Mutations in a minibinder against a TusA family sulfurtransferase

The target was a sulfurtransferase TusA family protein from Thermoprotei.

Target sequence: MKGHPNENLVISYKIDKVIDARGVMCPGPILMLTSTLTNMPQGSIIMVIARDPAFEEDLKSWSAYSGNEILDIKRSGEEIIAIIRKNR

Starting binder sequence: PSLVEELAEGMLKILKEALEKGEEKMEIIQRGRKLFLETLKKEKNPSEKAKIRMIYLMLAEKVHSGEFDDPEKFLRRVRERLEEVEREARQQ

Backbone model:
């Protein structure tokens, strides 16, 4: 993602895929994340960019039942940026 | 019954009706969302709110993937995950 305001958020992580979920509402960002992860190997690291205010709560619940790990969440303006590792 | 259990049964009913009527995936997800939000408003306990959200997200994923031809299996999966969440909380 070129010109993304939170590029520094990902310096410590090798991002394998970026999901742009801005403009998509609950449950859309989670569905995009799940669909993308299905096709990726265990250990893959994904960045998700969302604006839906519910995204952080959705992601936390999803992480708990899916077993995938939230490595970081940061808010930048209207955006919520999450880094996720596929554990299963 | 708890609001969590009422929601789980309501989602089962939504899936059964969806299969009978041949509803589109988006319609099913939107019906689920309406029930989810109504239930979330009633619940005051944050731990229970998290379970309510979990049930809805599980529904949305199964419908989106097309893996909902057995609604009773969905309900069993939900109950299993709720038990796991409660077990993990007790170990903390």
């Amino acid at each position: 993602m070129k010109g993304h305001p939170n590029e520094n958020l990902v310096i410590s992580y090798k991002i394998d895929k970026v999901i742009d979920a801005r403009g998509v509402m609950c449950p859309g960002p989670i569905l995009m994340l799940t669909s993308t992860l299905t096709n990726m190997p265990q250990g893959s690291i994904i960045m998700v960019i969302a604006r839906d205010p519910a995204f952080e709560e959705d992601l936390k619940s999803w992480s708990a039942y899916s077993g995938n790990e939230i490595l970081d969440i940061k808010r930048s303006g209207e955006e919520i940026i999450a880094i996720i590792r596929k554990n299963r | 019954p708890s609001l969590v259990e009422e929601l789980a049964e309501g989602m089962l009913k939504i899936l059964k009706e969806a299969l009978e009527k041949g509803e589109e995936k988006m319609e099913i997800i939107q019906r689920g969302r309406k029930l989810f939000l109504e239930t979330l408003k009633k619940e005051k306990n944050p731990s229970e709110k998290a379970k309510i959200r979990m049930i809805y997200l599980m529904l949305a994923e199964k419908v989106h993937s097309g893996e909902f031809d057995d609604p009773e299996k969905f309900l069993r999966r939900v109950r299993e995950r709720l038990e796991e969440v409660e077990r993990e909380a007790r170990q903390q």

All structures and binding effects here were model predictions, and experiments might show something different.

Under R53N, predicted affinity for the target fell sharply from that of the template (the best design so far, here the starting one). Arg53, on binder helix 3, had formed salt bridges with target Glu57 and Asp58 and rested against Ser61. Asparagine is short and neutral, so it probably could not replace that charge pairing, and the candidate could not be placed reliably on the target.

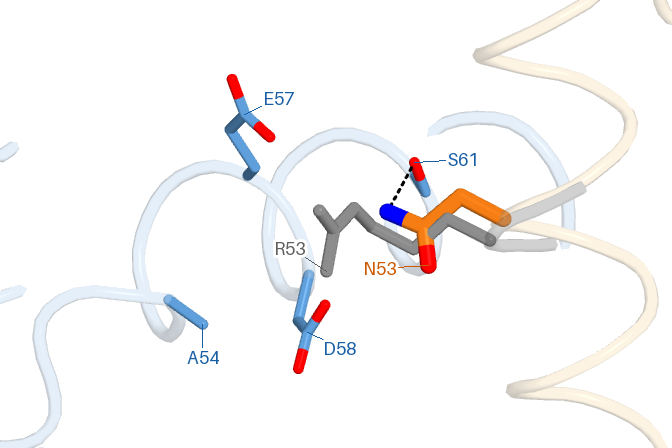
R53N with target Ala54, Glu57, Asp58 and Ser61, showing the old side chain in gray, the new one in orange and target residues in blue. Here and below, any dashes link polar atoms that lie close in one sampled model; the text counts only contacts that most of the models share.

H64S weakened predicted binding to the target. His64, on binder helix 3, had touched target Leu31 and hydrogen-bonded to Ser35. Serine kept the Leu31 contact, and binder Glu61 also met that leucine, but the hydrogen bond disappeared, presumably because serine was too short to span the gap.

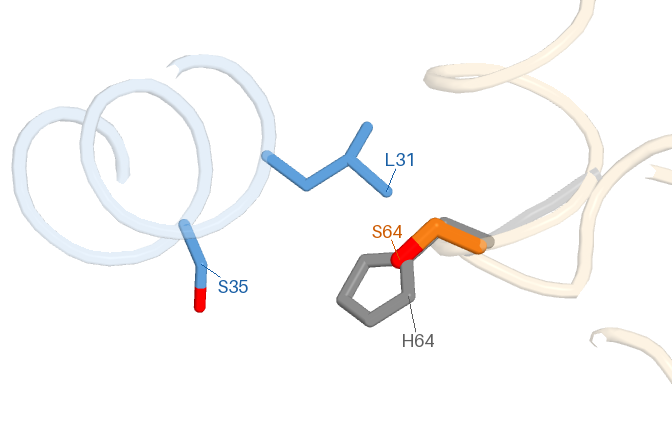
H64S beside target Leu31 and Ser35.

The next candidate carried R53H and was predicted to be a far looser binder than the template. Histidine still lay against target Glu57, Asp58 and Ser61, but a hydrogen bond to Asp58 replaced the salt bridges. Contacts also shifted around binder Leu57, Glu61 and Arg81, mostly as losses. Filling this site with a largely uncharged ring was apparently not enough.

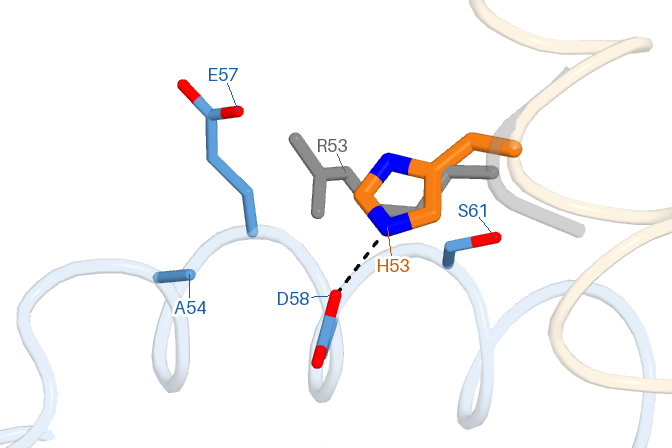
R53H with target Ala54, Glu57, Asp58 and Ser61.

With R81Y, the binder was expected to grip the target less well. Arg81, on binder helix 4, had leaned on target Tyr65 and hydrogen-bonded to its backbone. The new tyrosine preserved only the packing, which suggested that arginine's reach to the backbone was useful.

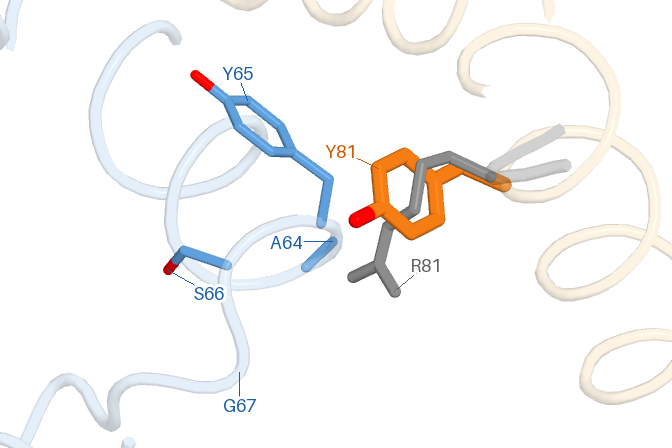
R81Y near target Ala64, Tyr65, Ser66 and Gly67.

Relative to the template, E61K made the design a much poorer predicted binder. Glu61, on binder helix 3, had hydrogen-bonded to target Thr34, Trp62 and Tyr65, whose side chains can all donate to a carboxylate. Lysine reverses the charge and cannot accept such bonds, which may be why no dependable bound arrangement emerged.

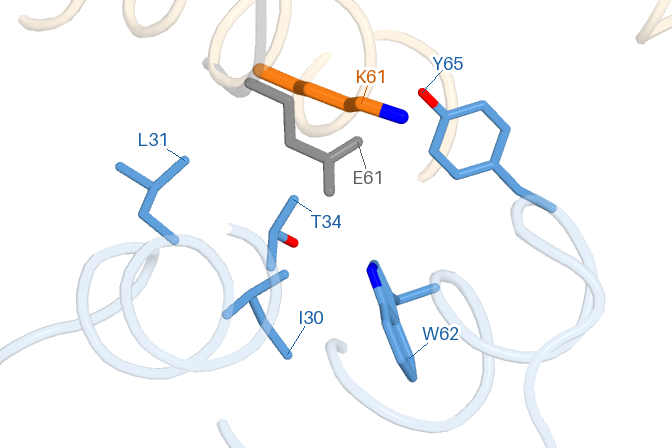
E61K among target Ile30, Leu31, Thr34, Trp62 and Tyr65.

Under R53Q, computed affinity dropped steeply, and the binder's position on the target became uncertain. Glutamine reaches farther than asparagine but likewise offers no positive charge to target Glu57 and Asp58. A longer polar side chain seemed no substitute for arginine's salt bridges.

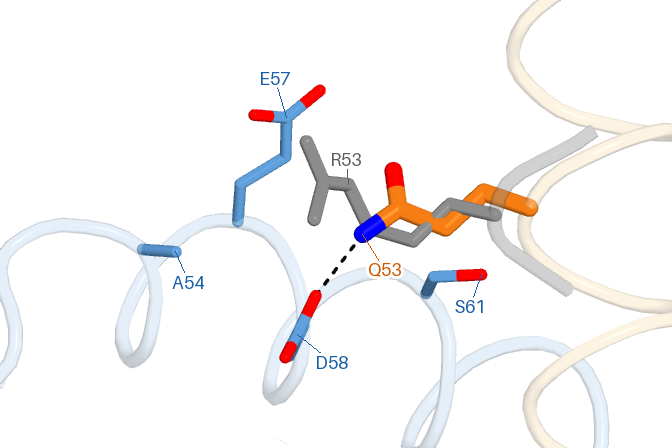
R53Q facing target Ala54, Glu57, Asp58 and Ser61.

A60L greatly weakened modelled binding. Ala60, on binder helix 3, had set its methyl group against Pro27 in a target loop. The leucine candidate gave no trustworthy complex, plausibly because the larger side chain did not fit where the two proteins came so close.

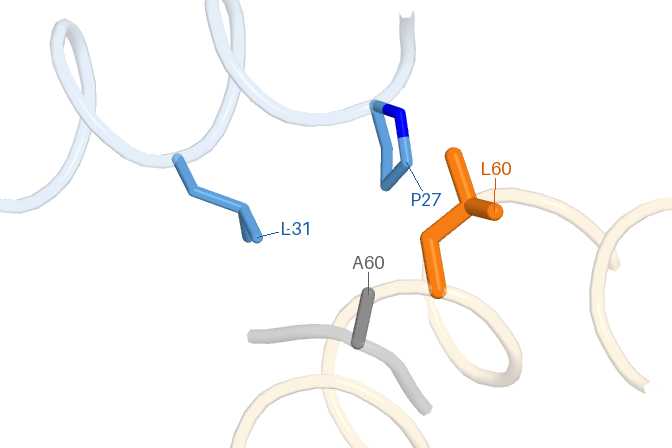
A60L beside target Pro27 and Leu31.

The candidate with Y56F was predicted to bind more tightly than the template. Tyr56, on binder helix 3, had contacted target Pro27, whereas phenylalanine contacted both Cys26 and Pro27. Removing the hydroxyl may have let the ring settle more closely against this nonpolar stretch of loop. The candidate became the template.

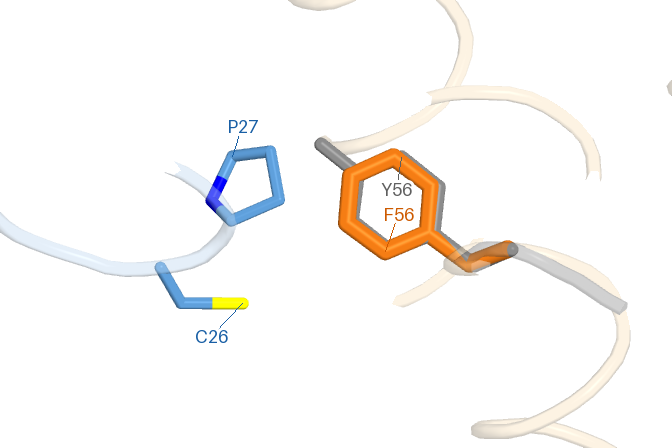
Y56F next to target Cys26 and Pro27.

With R53V, the binder's predicted grip was far worse, and no convincing docked structure was obtained. Valine is short and nonpolar, so it probably left target Glu57 and Asp58 without the charged partner that arginine had supplied.

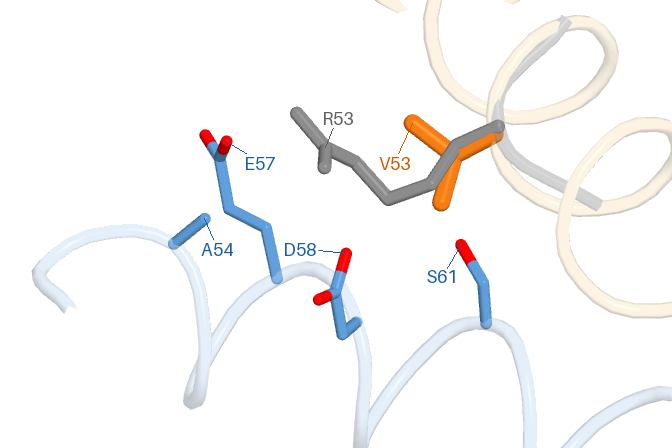
R53V laid onto the template's pose, with target Ala54, Glu57, Asp58 and Ser61.

Compared with the template, A50M gave a better predicted binder. Ala50, on binder helix 3, had only grazed target Ser61. Methionine packed against target Ser61 and Ala64, and its backbone hydrogen-bonded to Ser61. The long, flexible side chain appeared to cover a part of the target helix that alanine could not reach. The mutation was carried forward.

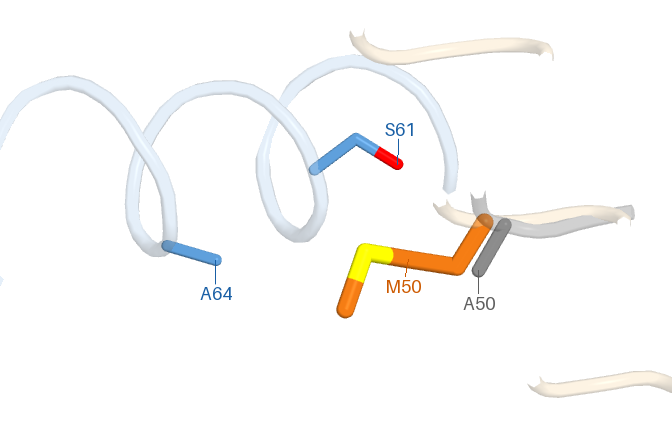
A50M with target Ser61 and Ala64.

Under L75M, predicted affinity held about steady. Position 75, on binder helix 4, made no lasting contact with the target as either leucine or methionine, so this exchange of similar hydrophobic residues presumably had little to alter. The template kept leucine.

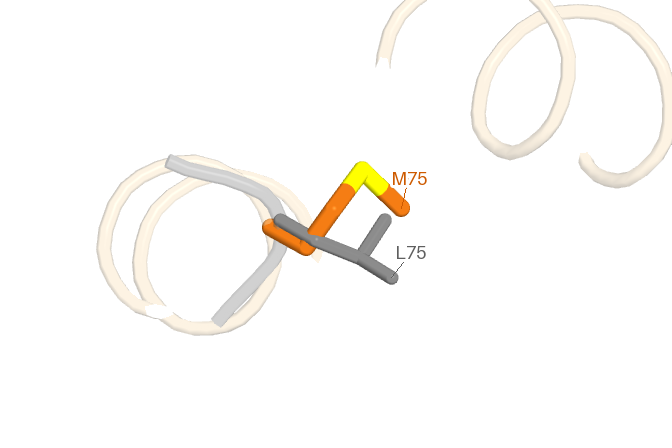
L75M, with no target residue close enough to be drawn.

L57Q severely weakened predicted binding and left the binding geometry unresolved. Leu57, on binder helix 3, had nestled against target Ile30, Asp58 and Tyr65. Burying a polar amide between the isoleucine and the aromatic ring would likely cost favorable interactions with water without restoring leucine's packing.

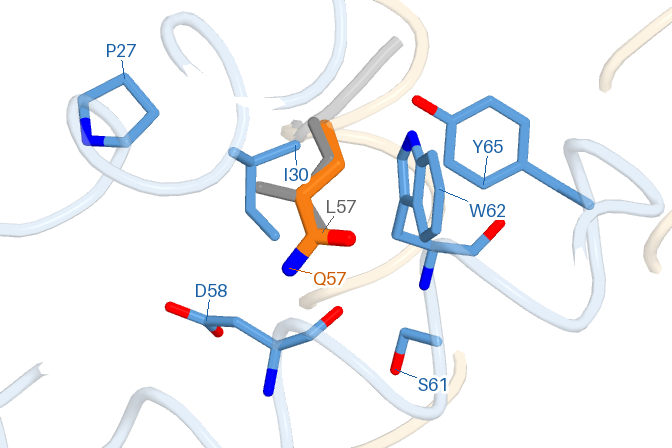
L57Q among target Pro27, Ile30, Asp58, Ser61, Trp62 and Tyr65.

R33A was evaluated next and produced a much looser computed binder than the template. Arg33, on binder helix 2, had hydrogen-bonded to the backbone of target Cys26, while alanine made no persistent contact. No other contact changed, which pointed to that bond as an important anchor on the target loop.

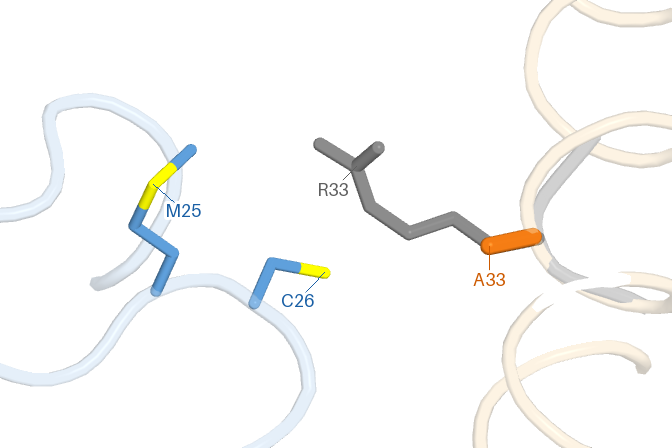
R33A near target Met25 and Cys26.

With A60V, the binder was predicted to hold the target far less well. Valine kept alanine's contact with target Pro27 and added Leu31, but binder Phe56 lost touch with target Cys26. As with leucine at this position, the added bulk may have pushed the binder helix off the loop, outweighing the new contact.

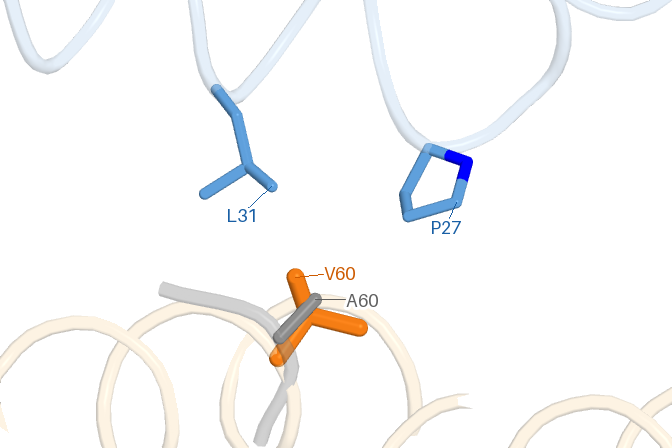
A60V beside target Pro27 and Leu31.

Relative to the template, A8L made the design a better binder in the predictions. Position 8, on binder helix 1, had no stable target contact before or after. Elsewhere, binder Met54 gained contact with target Ser61, binder Arg81 bonded to the backbone of target Ala64, and binder Val85 met target Tyr65, while binder Met50 lost its hydrogen bond. Leucine may have changed the packing within the binder and so adjusted helices 3 and 4. The mutation joined the template.

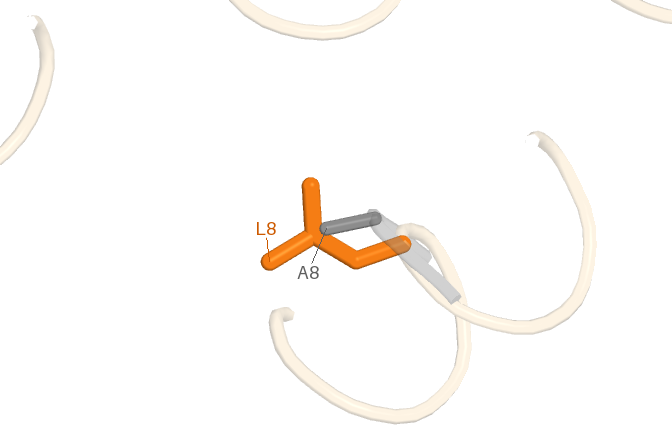
A8L, with no target residue near enough to appear.

Under L57T, expected affinity went down a long way. Threonine contacted and hydrogen-bonded to target Tyr65 but gave up leucine's contacts with target Ile30 and Asp58, and binder Phe56 no longer met target Cys26. Together with the glutamine result, this suggested that the site needed hydrophobic bulk more than a polar group.

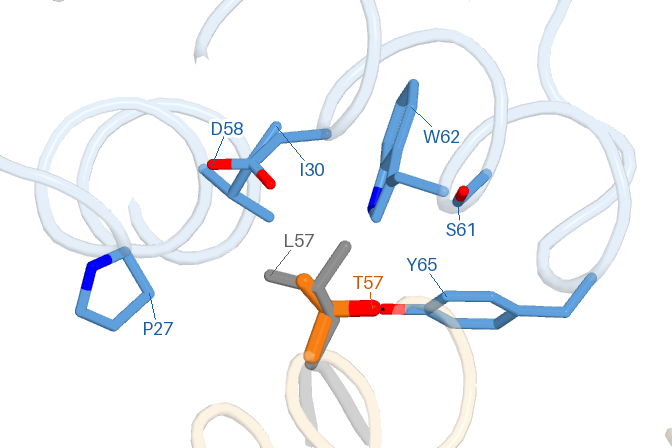
L57T among target Pro27, Ile30, Asp58, Ser61, Trp62 and Tyr65.

F56I weakened computed binding to the target. Phenylalanine had covered target Cys26 and Pro27, and isoleucine held neither. Binder Arg53 also lost its salt bridge to target Glu57, although binder Leu57 picked up target Trp62. A shorter, branched side chain seemed unable to reach the loop as the flat ring had.

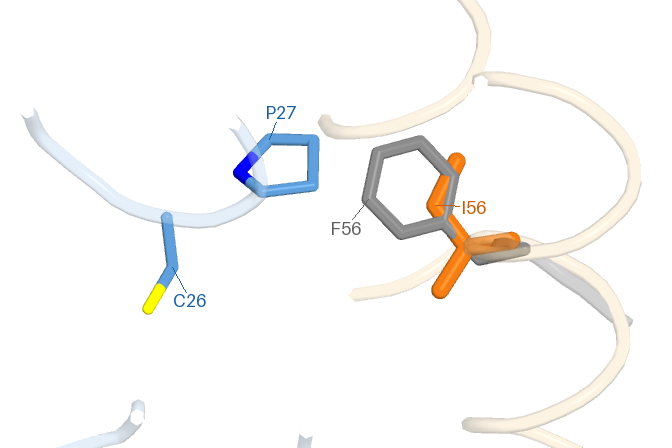
F56I next to target Cys26 and Pro27.

The candidate bearing E61L was modelled as a looser binder than the template. Leucine retained glutamate's packing against target Leu31, Thr34 and Tyr65 but none of its hydrogen bonds. The salt bridge from binder Arg53 to target Glu57 and the hydrogen bond from binder His64 to target Ser35 also disappeared. The retained packing may explain why leucine cost less than lysine had on an earlier template.

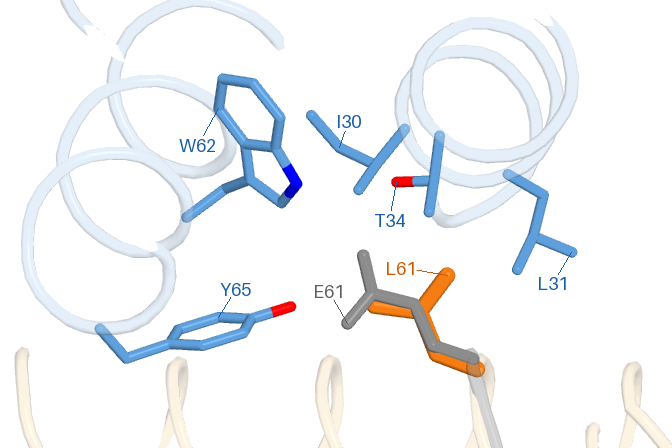
E61L among target Ile30, Leu31, Thr34, Trp62 and Tyr65.

With E88L, the binder's predicted grip was about the same. Glu88, on binder helix 4, had only brushed target Ala64, and leucine made no consistent contact. Binder Arg81 lost its bond to the backbone of that alanine, seemingly at little cost. The mutation was not kept.

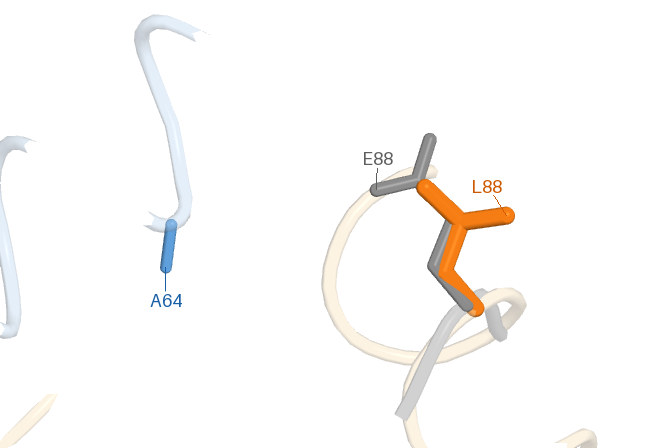
E88L near target Ala64.

The best design overall combined A8L, A50M and Y56F. It was predicted to bind far better than the starting design, and its interface was modelled with confidence.

Final binder sequence: PSLVEELLEGMLKILKEALEKGEEKMEIIQRGRKLFLETLKKEKNPSEKMKIRMIFLMLAEKVHSGEFDDPEKFLRRVRERLEEVEREARQQ

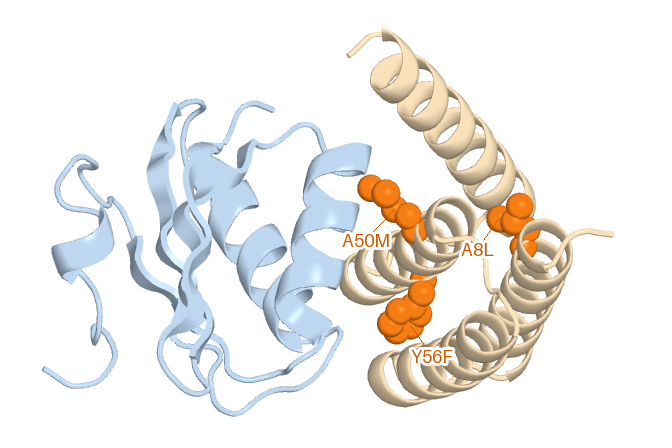
The final complex, with the target in pale blue, the binder in pale orange and the side chains changed by A8L, A50M and Y56F as orange spheres.

The predictions favored an interface carried mainly by binder helix 3. On the polar side, they favored arginine at position 53 opposite target Glu57 and Asp58, glutamate at 61 to accept hydrogen bonds from target Thr34, Trp62 and Tyr65, and histidine at 64 to reach target Ser35. On the nonpolar side, they favored leucine at 57 against target Ile30 and Tyr65, a plain aromatic ring at 56 over target Cys26 and Pro27, and a residue as small as alanine at 60.

From the neighboring helices, binder Arg33 and Arg81 bonded to the target backbone, and each was preferred to the replacement tried. Larger hydrophobic residues were favored at binder positions 50 and 8, the latter apparently acting indirectly. Binder Ile29, Met54, Met58 and Val85 added packing against target Pro27 or Tyr65 but were never varied, while the mutations at 75 and 88 made little difference.

The changes to avoid, according to the predictions, were above all removing the binder's arginine at 33 or 53, reversing the charge at 61, placing a polar residue at 57 and adding bulk at 60. Giving up the ring at 56 or the hydrogen bonds at 61, 64 or 81 carried a smaller but clear predicted cost.